Interviewer: One aspartate, in a loop crowded with aspartates, meets two of the antibody's arginines. It belongs to a DNA-packaging protein from Thomasclavelia, possibly a single domain.

The target is: MDQKNKSFYLEKIKILLDIDDTDIYDSKIEILLSGAINTLKKAGIPEIEKDSELATNYAICLALETSKLMDMDFNSDILQRLYITSVVTLRTEFTDEK

The starting antibody Fv is: VH: EVQLVQSGPELKKPGASVKVSCKASGYEFTDYRINWVRQAPGQGLEWMGWIKTSTGEPTYADDFKGRFVFSLDTSVSTAYLQISSLKAEDTAVYYCERRGLSSNWGQGTLVTVSS VL: DIQVTQSPSSLSASVGDRVTITCITSTDTLFNLNWYQQKPGKVPKLLISGASYLAPGVPSRFSGSGSGTDFTLTISSLQPEDVATYYCLQRFNYPRTFGQGTKVEIK

Folding the sequences together gives this model.
């Protein structure tokens, strides 16, 4: 993932986790972002460009995967519901036969 | 205790400049972004942007790109808002705000621009 | 920029009344909407974060609901100290944008 996409998704993850008021977790989130990307690839979801109409769905998936690795639980029920819908949307877009 | 203490009211003529200060205490200044919010007399709140206190990197809302400059002095835990080429419509209360574990607002600084 | 429209612009109600304020955003903001209270002559105060999460020390008569584009702040039983202007703030996209405010008064 290039630096412009990393910066975009880092900020969206922070917004979704309600930590965009601080930068103290940024180094940890950047490391965990690589893990979250790989987890989603294994689930059939490729890297998605920040300009894509699917970027919000991808950001939601990245935020939940990152939150699991950080042991954070703010608004997790809402984020988990959004995650389920987003995973279905993204997998539908990237799997054309079933 | 977290506190944000702003500089006192300013009376300026059109075309002048003003620099509002926001001194933070009670926490590690470089851990949290500082937001700036404007409220014109009798009007609502406007988010102007923020500054990352760890790097000094500002972010501005579109209406505040240009004459409005955010800056820091981390040695005295202080954020600054500078407004150049003041116009009458810049008359407002300017708040600094830190959101983190709690939401803390400065007391506001009234800037009045009048001929 | 995301437009944020509050309804009503002002209201007057009796002590004990249920008060409902709505906030509509021009695009989906998911759950990333805050509510603020500003009492006359005072600085703004956070009431609700994340559409529905009550800030520490805020009385339980305040509640928030909604997601996406439609959000509601409810005061279950209006009290004299609730006289204020209420603002919503969307914080999903930059720039962050406030609603225009709702002024609440007692009859």
């Amino acid at each position: 993932m290039d630096q412009k996409n990393k910066s975009f998704y880092l900020e969206k993850i922070k917004i979704l986790l309600d930590i965009d008021d601080t930068d103290i977790y940024d180094s940890k989130i950047e490391i965990l972002l690589s893990g979250a990307i790989n987890t989603l690839k294994k689930a059939g979801i490729p890297e998605i460009e920040k300009d894509s109409e699917l970027a919000t769905n991808y950001a939601i998936c990245l935020a939940l995967e990152t939150s699991k690795l950080m042991d954070m639980d703010f608004n997790s029920d809402i984020l988990q519901r959004l995650y389920i819908t987003s995973v279905v949307t993204l997998r539908t877009e990237f799997t054309d036969e079933k | 205790e977290v506190q944000l203490v702003q500089s006192g009211p300013e009376l300026k003529k059109p075309g002048a400049s003003v620099k509002v200060s926001c001194k933070a205490s009670g926490y590690e200044f470089t851990d949290y972004r500082i937001n700036w919010v404007r409220q014109a007399p009798g009007q609502g709140l406007e988010w102007m942007g923020w500054i990352k206190t760890s790097t000094g990197e500002p972010t501005y809302a579109d209406d505040f790109k240009g004459r409005f400059v955010f800056s820091l002095d981390t040695s005295v835990s202080t954020a600054y808002l500078q407004i150049s080429s003041l116009k009458a419509e810049d008359t407002a209360v300017y708040y600094c705000e830190r959101r983190g574990l709690s939401s803390n607002w400065g007391q506001g600084t009234l800037v009045t621009v009048s001929s | 920029d995301i437009q944020v429209t509050q309804s009503p612009s002002s209201l007057s109600a009796s002590v004990g009344d249920r008060v409902t304020i709505t906030c509509i955003t021009s695009t989906d903001t998911l759950f990333n909407l805050n509510w603020y209270q500003q009492k006359p002559g005072k600085v703004p105060k956070l009431l609700i974060s994340g559409a529905s999460y009550l800030a520490p020390g805020v009385p339980s008569r305040f509640s928030g609901s909604g997601s996406g584009t439609d959000f509601t702040l409810t005061i279950s039983s209006l009290q004299p100290e609730d006289v204020a202007t209420y603002y919503c703030l969307q914080r999903f996209n930059y720039p962050r944008t406030f609603g225009q405010g709702t002024k609440v008064e007692i009859k």

Designer: All structures and outcomes here are computed, not measured. Numbering is sequential along each chain, and residues not called heavy or light are the target's. That aspartate is Asp20, in a loop beside a helical surface.

Interviewer: The first mutant changes heavy arginine 99 to serine, light tyrosine 53 to phenylalanine and light arginine 91 to asparagine. Both arginines form salt bridges with Asp18, the light one also with Asp20; the tyrosine has no steady contact. Does affinity improve?

Designer: No, predicted affinity drops. Light Phe53 meets Asn75 and Ile78, but that probably cannot repay losing both arginines' bridges.

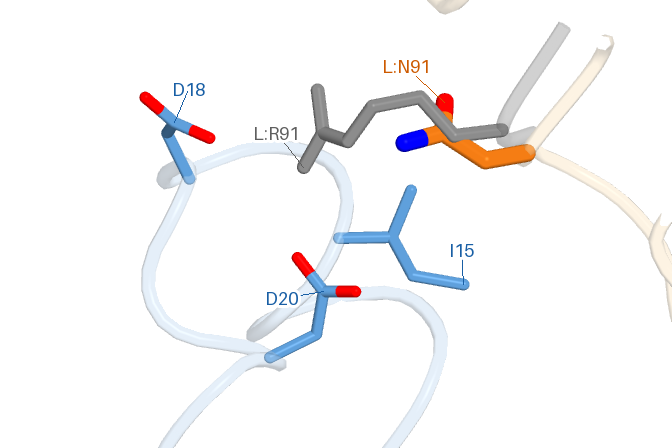
Light arginine 91 to asparagine near Ile15, Asp18 and Asp20, with old side chain gray, new orange and target blue. These views use one predicted model apiece and draw its polar contacts as dashes; some don't hold up in repeat predictions, and the text doesn't count them.

Interviewer: Take heavy arginine 33 to glycine, heavy lysine 52 to alanine and light serine 49 to threonine. The arginine bridges Glu11 and Asp23, the lysine touches Asp23, and the serine sits free. What is the net effect?

Designer: A large predicted loss. No reliable pose emerges, so contacts cannot explain it, though stripping two side chains from the acidic loop is a plausible cause.

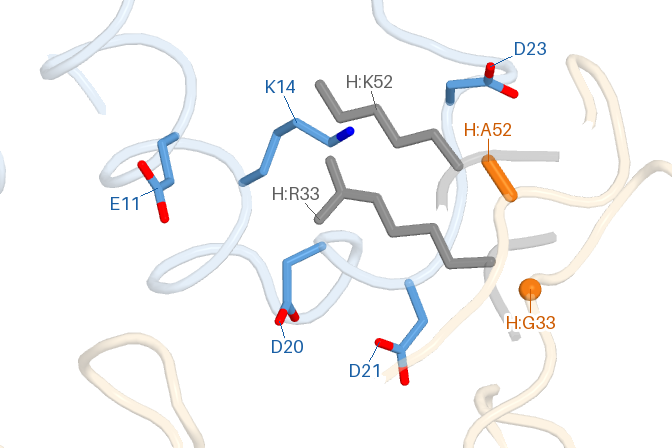
Heavy arginine 33 to glycine and lysine 52 to alanine near Glu11, Asp21 and Asp23.

Interviewer: Try light serine 49 to aspartate, tyrosine 53 to glycine and tyrosine 94 to lysine. Only the last engages the target, at Glu11 and Ile15. Weaker or stronger?

Designer: Neither; predicted binding is steady. Light Lys94 holds nothing and light Asp49 approaches like-charged Asp18, so the tyrosine's contacts seem dispensable here.

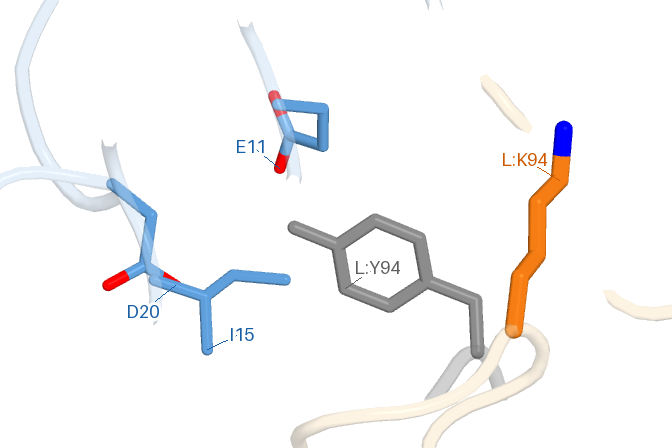
Light tyrosine 94 to lysine near Glu11, Ile15 and Asp20.

Interviewer: Would light tyrosine 53 to isoleucine, arginine 91 to glutamine and tyrosine 94 to proline disrupt binding? The Asp18 and Asp20 bridges and Glu11 hydrogen bond are involved.

Designer: Yes, modelled binding suffers. Light Gln91 only grazes the aspartates and light Pro94 makes no lasting contact. The combined losses may be too much.

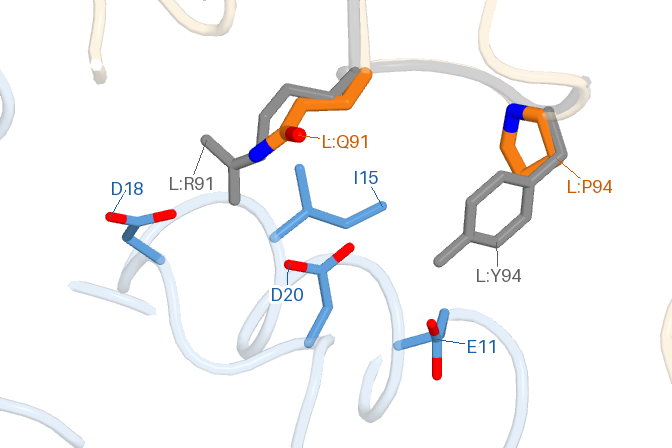
Light arginine 91 to glutamine and tyrosine 94 to proline near Glu11, Asp18 and Asp20.

Interviewer: Is the complex favoured by light phenylalanine 31 to tyrosine and arginine 91 to histidine? The phenylalanine rests on Leu16, Ile78 and Leu82; the arginine bridges its two aspartates.

Designer: Predicted formation is about unchanged. Light Tyr31 hydrogen-bonds to the Leu16 backbone, perhaps offsetting the bridges that light His91 gives up.

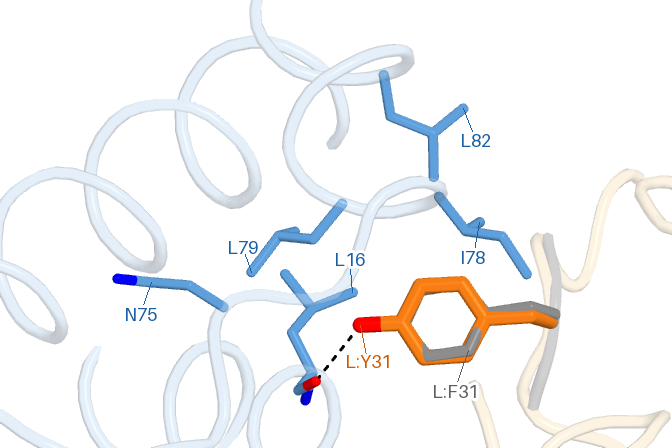
Light phenylalanine 31 to tyrosine near Leu16, Ile78 and Leu82.

Interviewer: Heavy serine 54 hydrogen-bonds to Asp23, and heavy glycine 100 to Asp21 through its backbone. Do serine 54 to asparagine and glycine 100 to tyrosine improve affinity?

Designer: Yes, predicted affinity improves, and this mutant becomes the template, the best design so far. Heavy Asn54 only brushes Asp23, while heavy Tyr100 lies against Thr22 and hydrogen-bonds to Tyr25. That added reach may explain the gain.

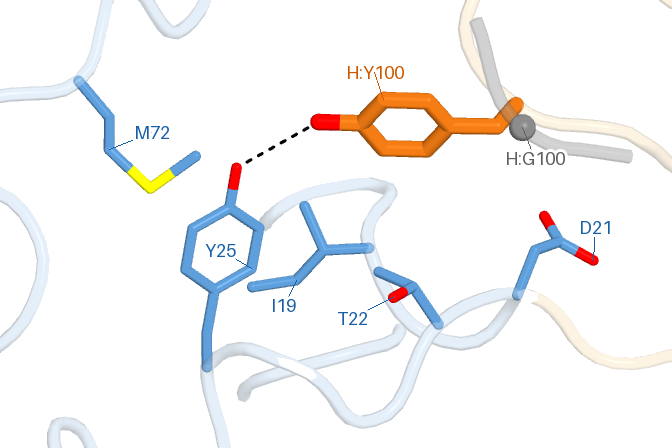
Heavy glycine 100 to tyrosine near Asp21, Thr22 and Tyr25.

Interviewer: What is the net effect of heavy aspartate 31 to alanine, heavy tyrosine 100 to glutamine and light tyrosine 53 to phenylalanine? They touch Thr22 and Ile24, Thr22 and Tyr25, and now Asn75 and Ile78, respectively.

Designer: A predicted loss. Heavy Ala31 keeps the backbone bond to Thr22 but leaves Ile24, and the other two disengage. Reduced packing at all three probably contributes.

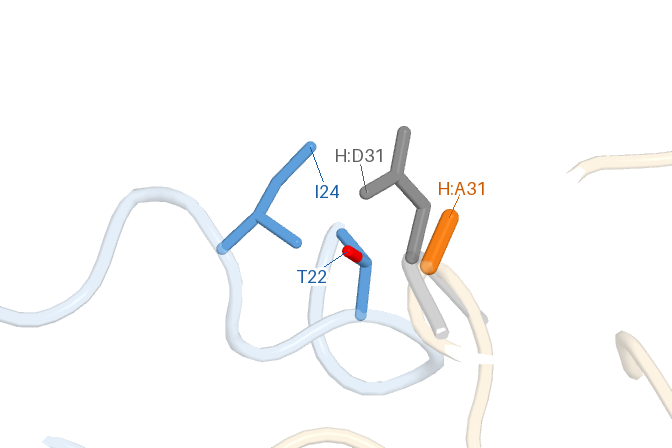
Heavy aspartate 31 to alanine near Thr22 and Ile24.

Interviewer: In the template, heavy Trp50 leans on Asp20, and light Arg96 bridges Asp20 and Asp21. Do heavy tryptophan 50 to glutamate and light arginine 96 to tyrosine weaken or strengthen binding?

Designer: They weaken it in the model. Heavy Glu50 sits near Glu11, and light Tyr96 forms no bridges. Adding negative charge while removing positive likely suits this acidic surface poorly.

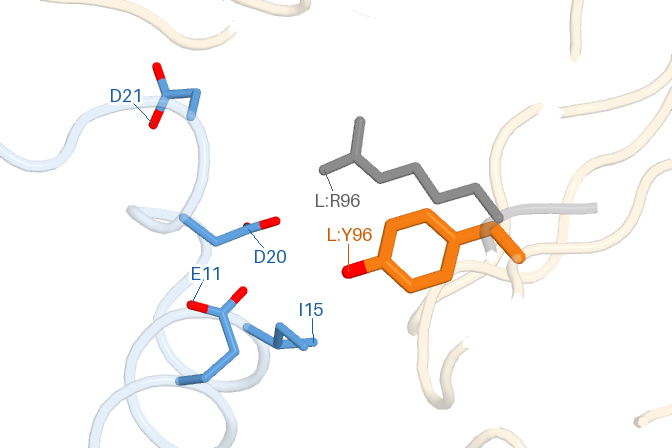
Light arginine 96 to tyrosine near Glu11, Asp20 and Asp21.

Interviewer: Would light asparagine 32 to valine, serine 52 to isoleucine and tyrosine 53 to asparagine disrupt binding? The asparagine bonds to the Ile15 backbone, the serine skims Ile78, and the tyrosine covers Asn75 and Ile78.

Designer: No, predicted binding is enhanced, giving a new template. Light Val32 packs against Ile15, light Ile52 against Asn75 and Ile78, and light Asn53 touches Phe74 and hydrogen-bonds to Asn75. Light Phe31 also gains contacts, suggesting a snugger fit on this largely hydrophobic patch.

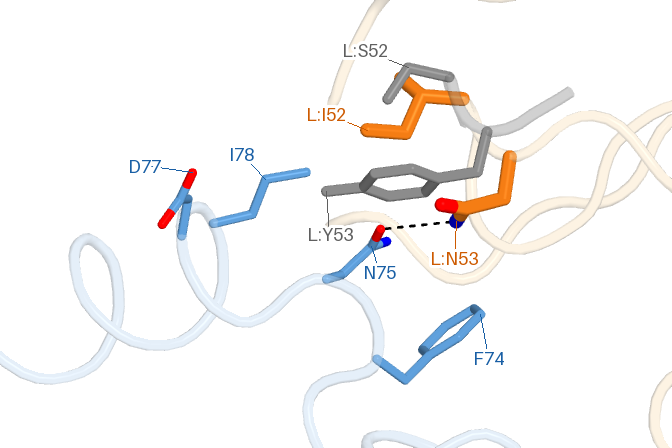
Light tyrosine 53 to asparagine and serine 52 to isoleucine near Phe74, Asn75 and Ile78.

Interviewer: Consider heavy tyrosine 32 to arginine, heavy arginine 33 to isoleucine and light leucine 30 to glycine. The tyrosine touches Thr22, the arginine bridges Glu11 and Asp23, and the leucine covers Thr56, Ile60 and Leu82. Favoured or disfavoured?

Designer: Disfavoured, by prediction. Heavy Arg32 and Lys52 gain bridges to Asp21 and Asp23 as heavy Ile33 loses its own. Light Gly30 gives up most of the leucine's packing, which may be the greater cost.

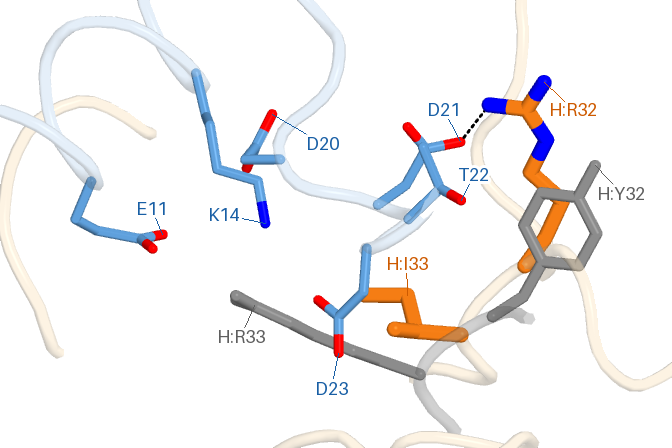
Heavy arginine 33 to isoleucine and tyrosine 32 to arginine near Asp21, Thr22 and Asp23.

Interviewer: Do heavy arginine 33 to lysine and lysine 52 to asparagine improve affinity? Both original residues contact Asp23.

Designer: No, computed affinity holds steady. Heavy Lys33 loses Glu11 but keeps the Asp23 bridge and the loop backbone bonds, while heavy Asn52 hydrogen-bonds to Asp23. Apparently enough of the grip survives.

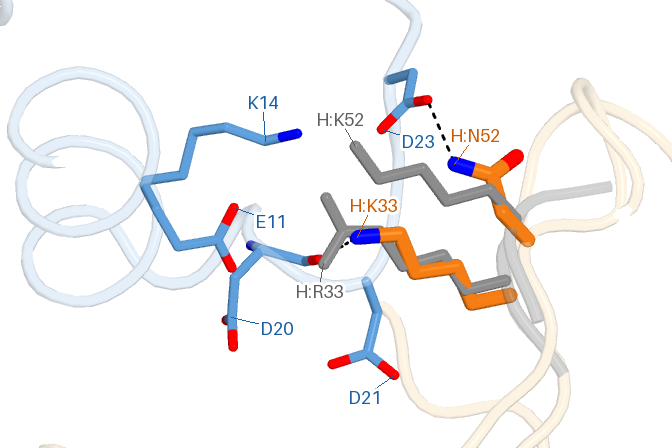
Heavy arginine 33 to lysine and lysine 52 to asparagine near Glu11, Asp21 and Asp23.

Interviewer: What comes of light threonine 29 to isoleucine, phenylalanine 31 to tyrosine and arginine 91 to histidine? The threonine sits free, the phenylalanine spans Leu16 and the patch from Phe74 to Leu82, and the arginine bridges Asp18 and Asp20.

Designer: A net predicted gain, and the template changes again. Light Tyr31 keeps most packing and bonds to the Leu16 backbone; light His91 hydrogen-bonds to Asp20. That pair is neutral in the starting design, so the reshaped surroundings may matter, or light Ile29, though it has no steady contact.

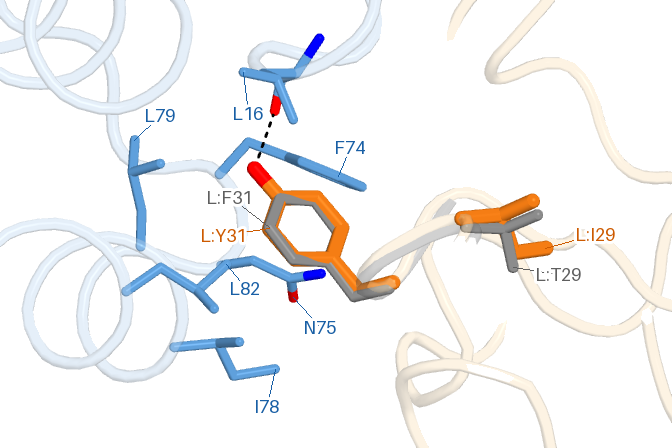
Light phenylalanine 31 to tyrosine and threonine 29 to isoleucine near Leu16, Phe74 and Ile78.

Interviewer: Now heavy arginine 99, light glycine 50 and light arginine 96 each go to tyrosine. The arginines bridge Asp21, plus Asp18 and Asp20 respectively; the glycine's backbone bonds to Asn75. Weaker or stronger?

Designer: Weaker, in the prediction. Light Tyr50 finds Ile15, Asp18 and Phe74, but aromatic packing seems a poor substitute for both arginines' bridges.

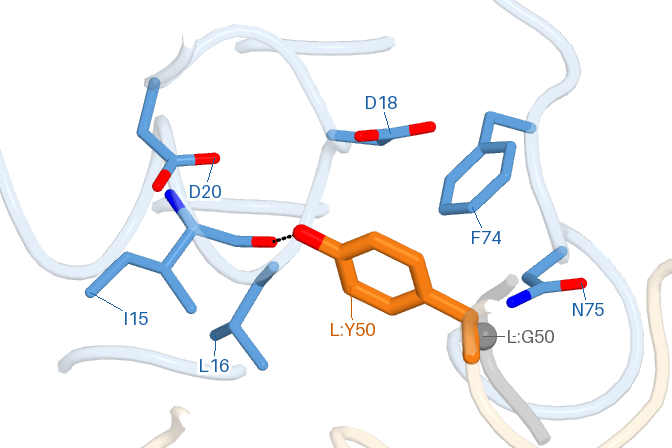
Light glycine 50 to tyrosine near Ile15, Asp18 and Phe74.

Interviewer: Would heavy asparagine 54 to valine, light tyrosine 31 to tryptophan and light glycine 50 to alanine disrupt binding? The asparagine brushes Asp23, the tyrosine bonds to Leu16, and the glycine to Asn75.

Designer: Yes, modelled binding falls sharply. Heavy Val54 packs against Asp23, but both light-chain hydrogen bonds vanish, and light Trp31 leaves Phe74 and Asn75. Extra bulk may spoil a close fit.

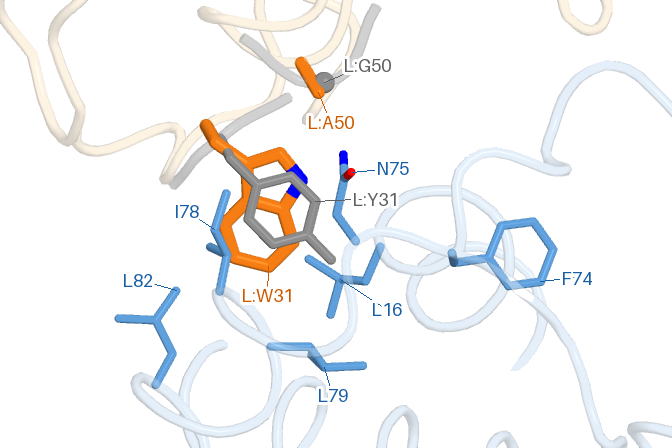
Light tyrosine 31 to tryptophan and glycine 50 to alanine near Leu16, Phe74 and Asn75.

Interviewer: Is the complex favoured by heavy aspartate 31 to glutamate, heavy arginine 33 to asparagine and light phenylalanine 92 to leucine? Their backbones bond to Thr22, Asp21 and Lys12, respectively, and the arginine has its two bridges.

Designer: Predicted formation is essentially unaffected. All three backbone bonds persist. Heavy Asn33 loses the bridges, but heavy Lys52 picks up Asp23, possibly compensating.

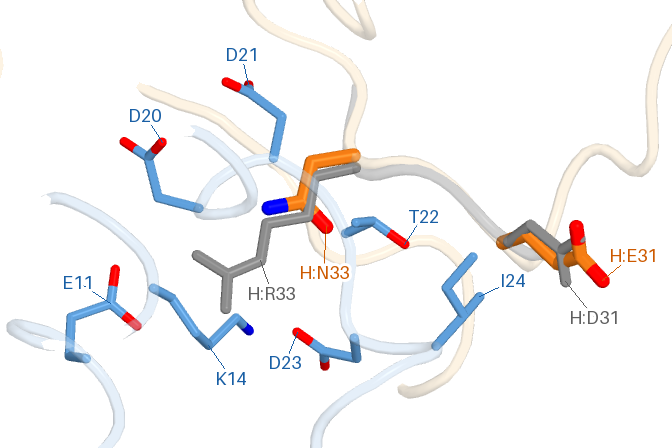
Heavy arginine 33 to asparagine and aspartate 31 to glutamate near Asp21, Thr22 and Asp23.

Interviewer: Which design is best overall?

Designer: The current template, predicted to bind far better than the start. Its replacements are heavy Asn54 and Tyr100, and light Ile29, Tyr31, Val32, Ile52, Asn53 and His91, although heavy Tyr100 shows no steady contact in this last model.

Its sequence is: VH: EVQLVQSGPELKKPGASVKVSCKASGYEFTDYRINWVRQAPGQGLEWMGWIKTNTGEPTYADDFKGRFVFSLDTSVSTAYLQISSLKAEDTAVYYCERRYLSSNWGQGTLVTVSS VL: DIQVTQSPSSLSASVGDRVTITCITSTDILYVLNWYQQKPGKVPKLLISGAINLAPGVPSRFSGSGSGTDFTLTISSLQPEDVATYYCLQHFNYPRTFGQGTKVEIK

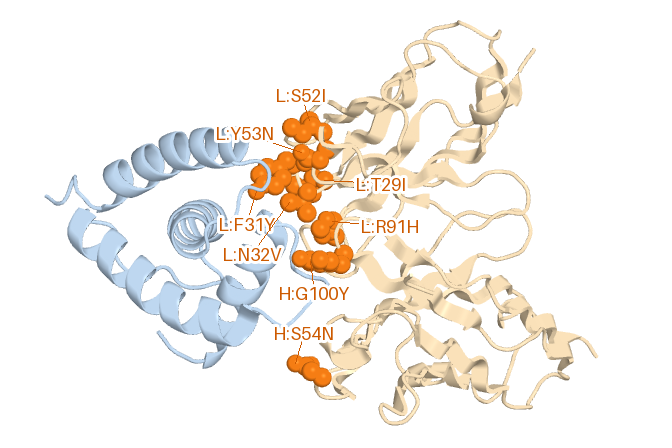
The final complex, target pale blue and binder pale orange, with side chains differing from the start as orange spheres.

Interviewer: What does this target want?

Designer: The predictions favour positive charge facing Asp18, Asp20 and Asp21, from heavy Arg99 and light Arg96, and a polar partner for Asp23 at heavy 33 or 52. On the helical surface they favour aliphatic side chains at light 30, 32 and 52, tyrosine at light 31, and hydrogen bonds to Asn75 from light Gly50 and Asn53. They disfavour removing those arginines, adding acid at heavy 50, truncating heavy 33 and 52 together, and enlarging light 31 and 50 together. Since replacements come in groups, each position's share remains an inference.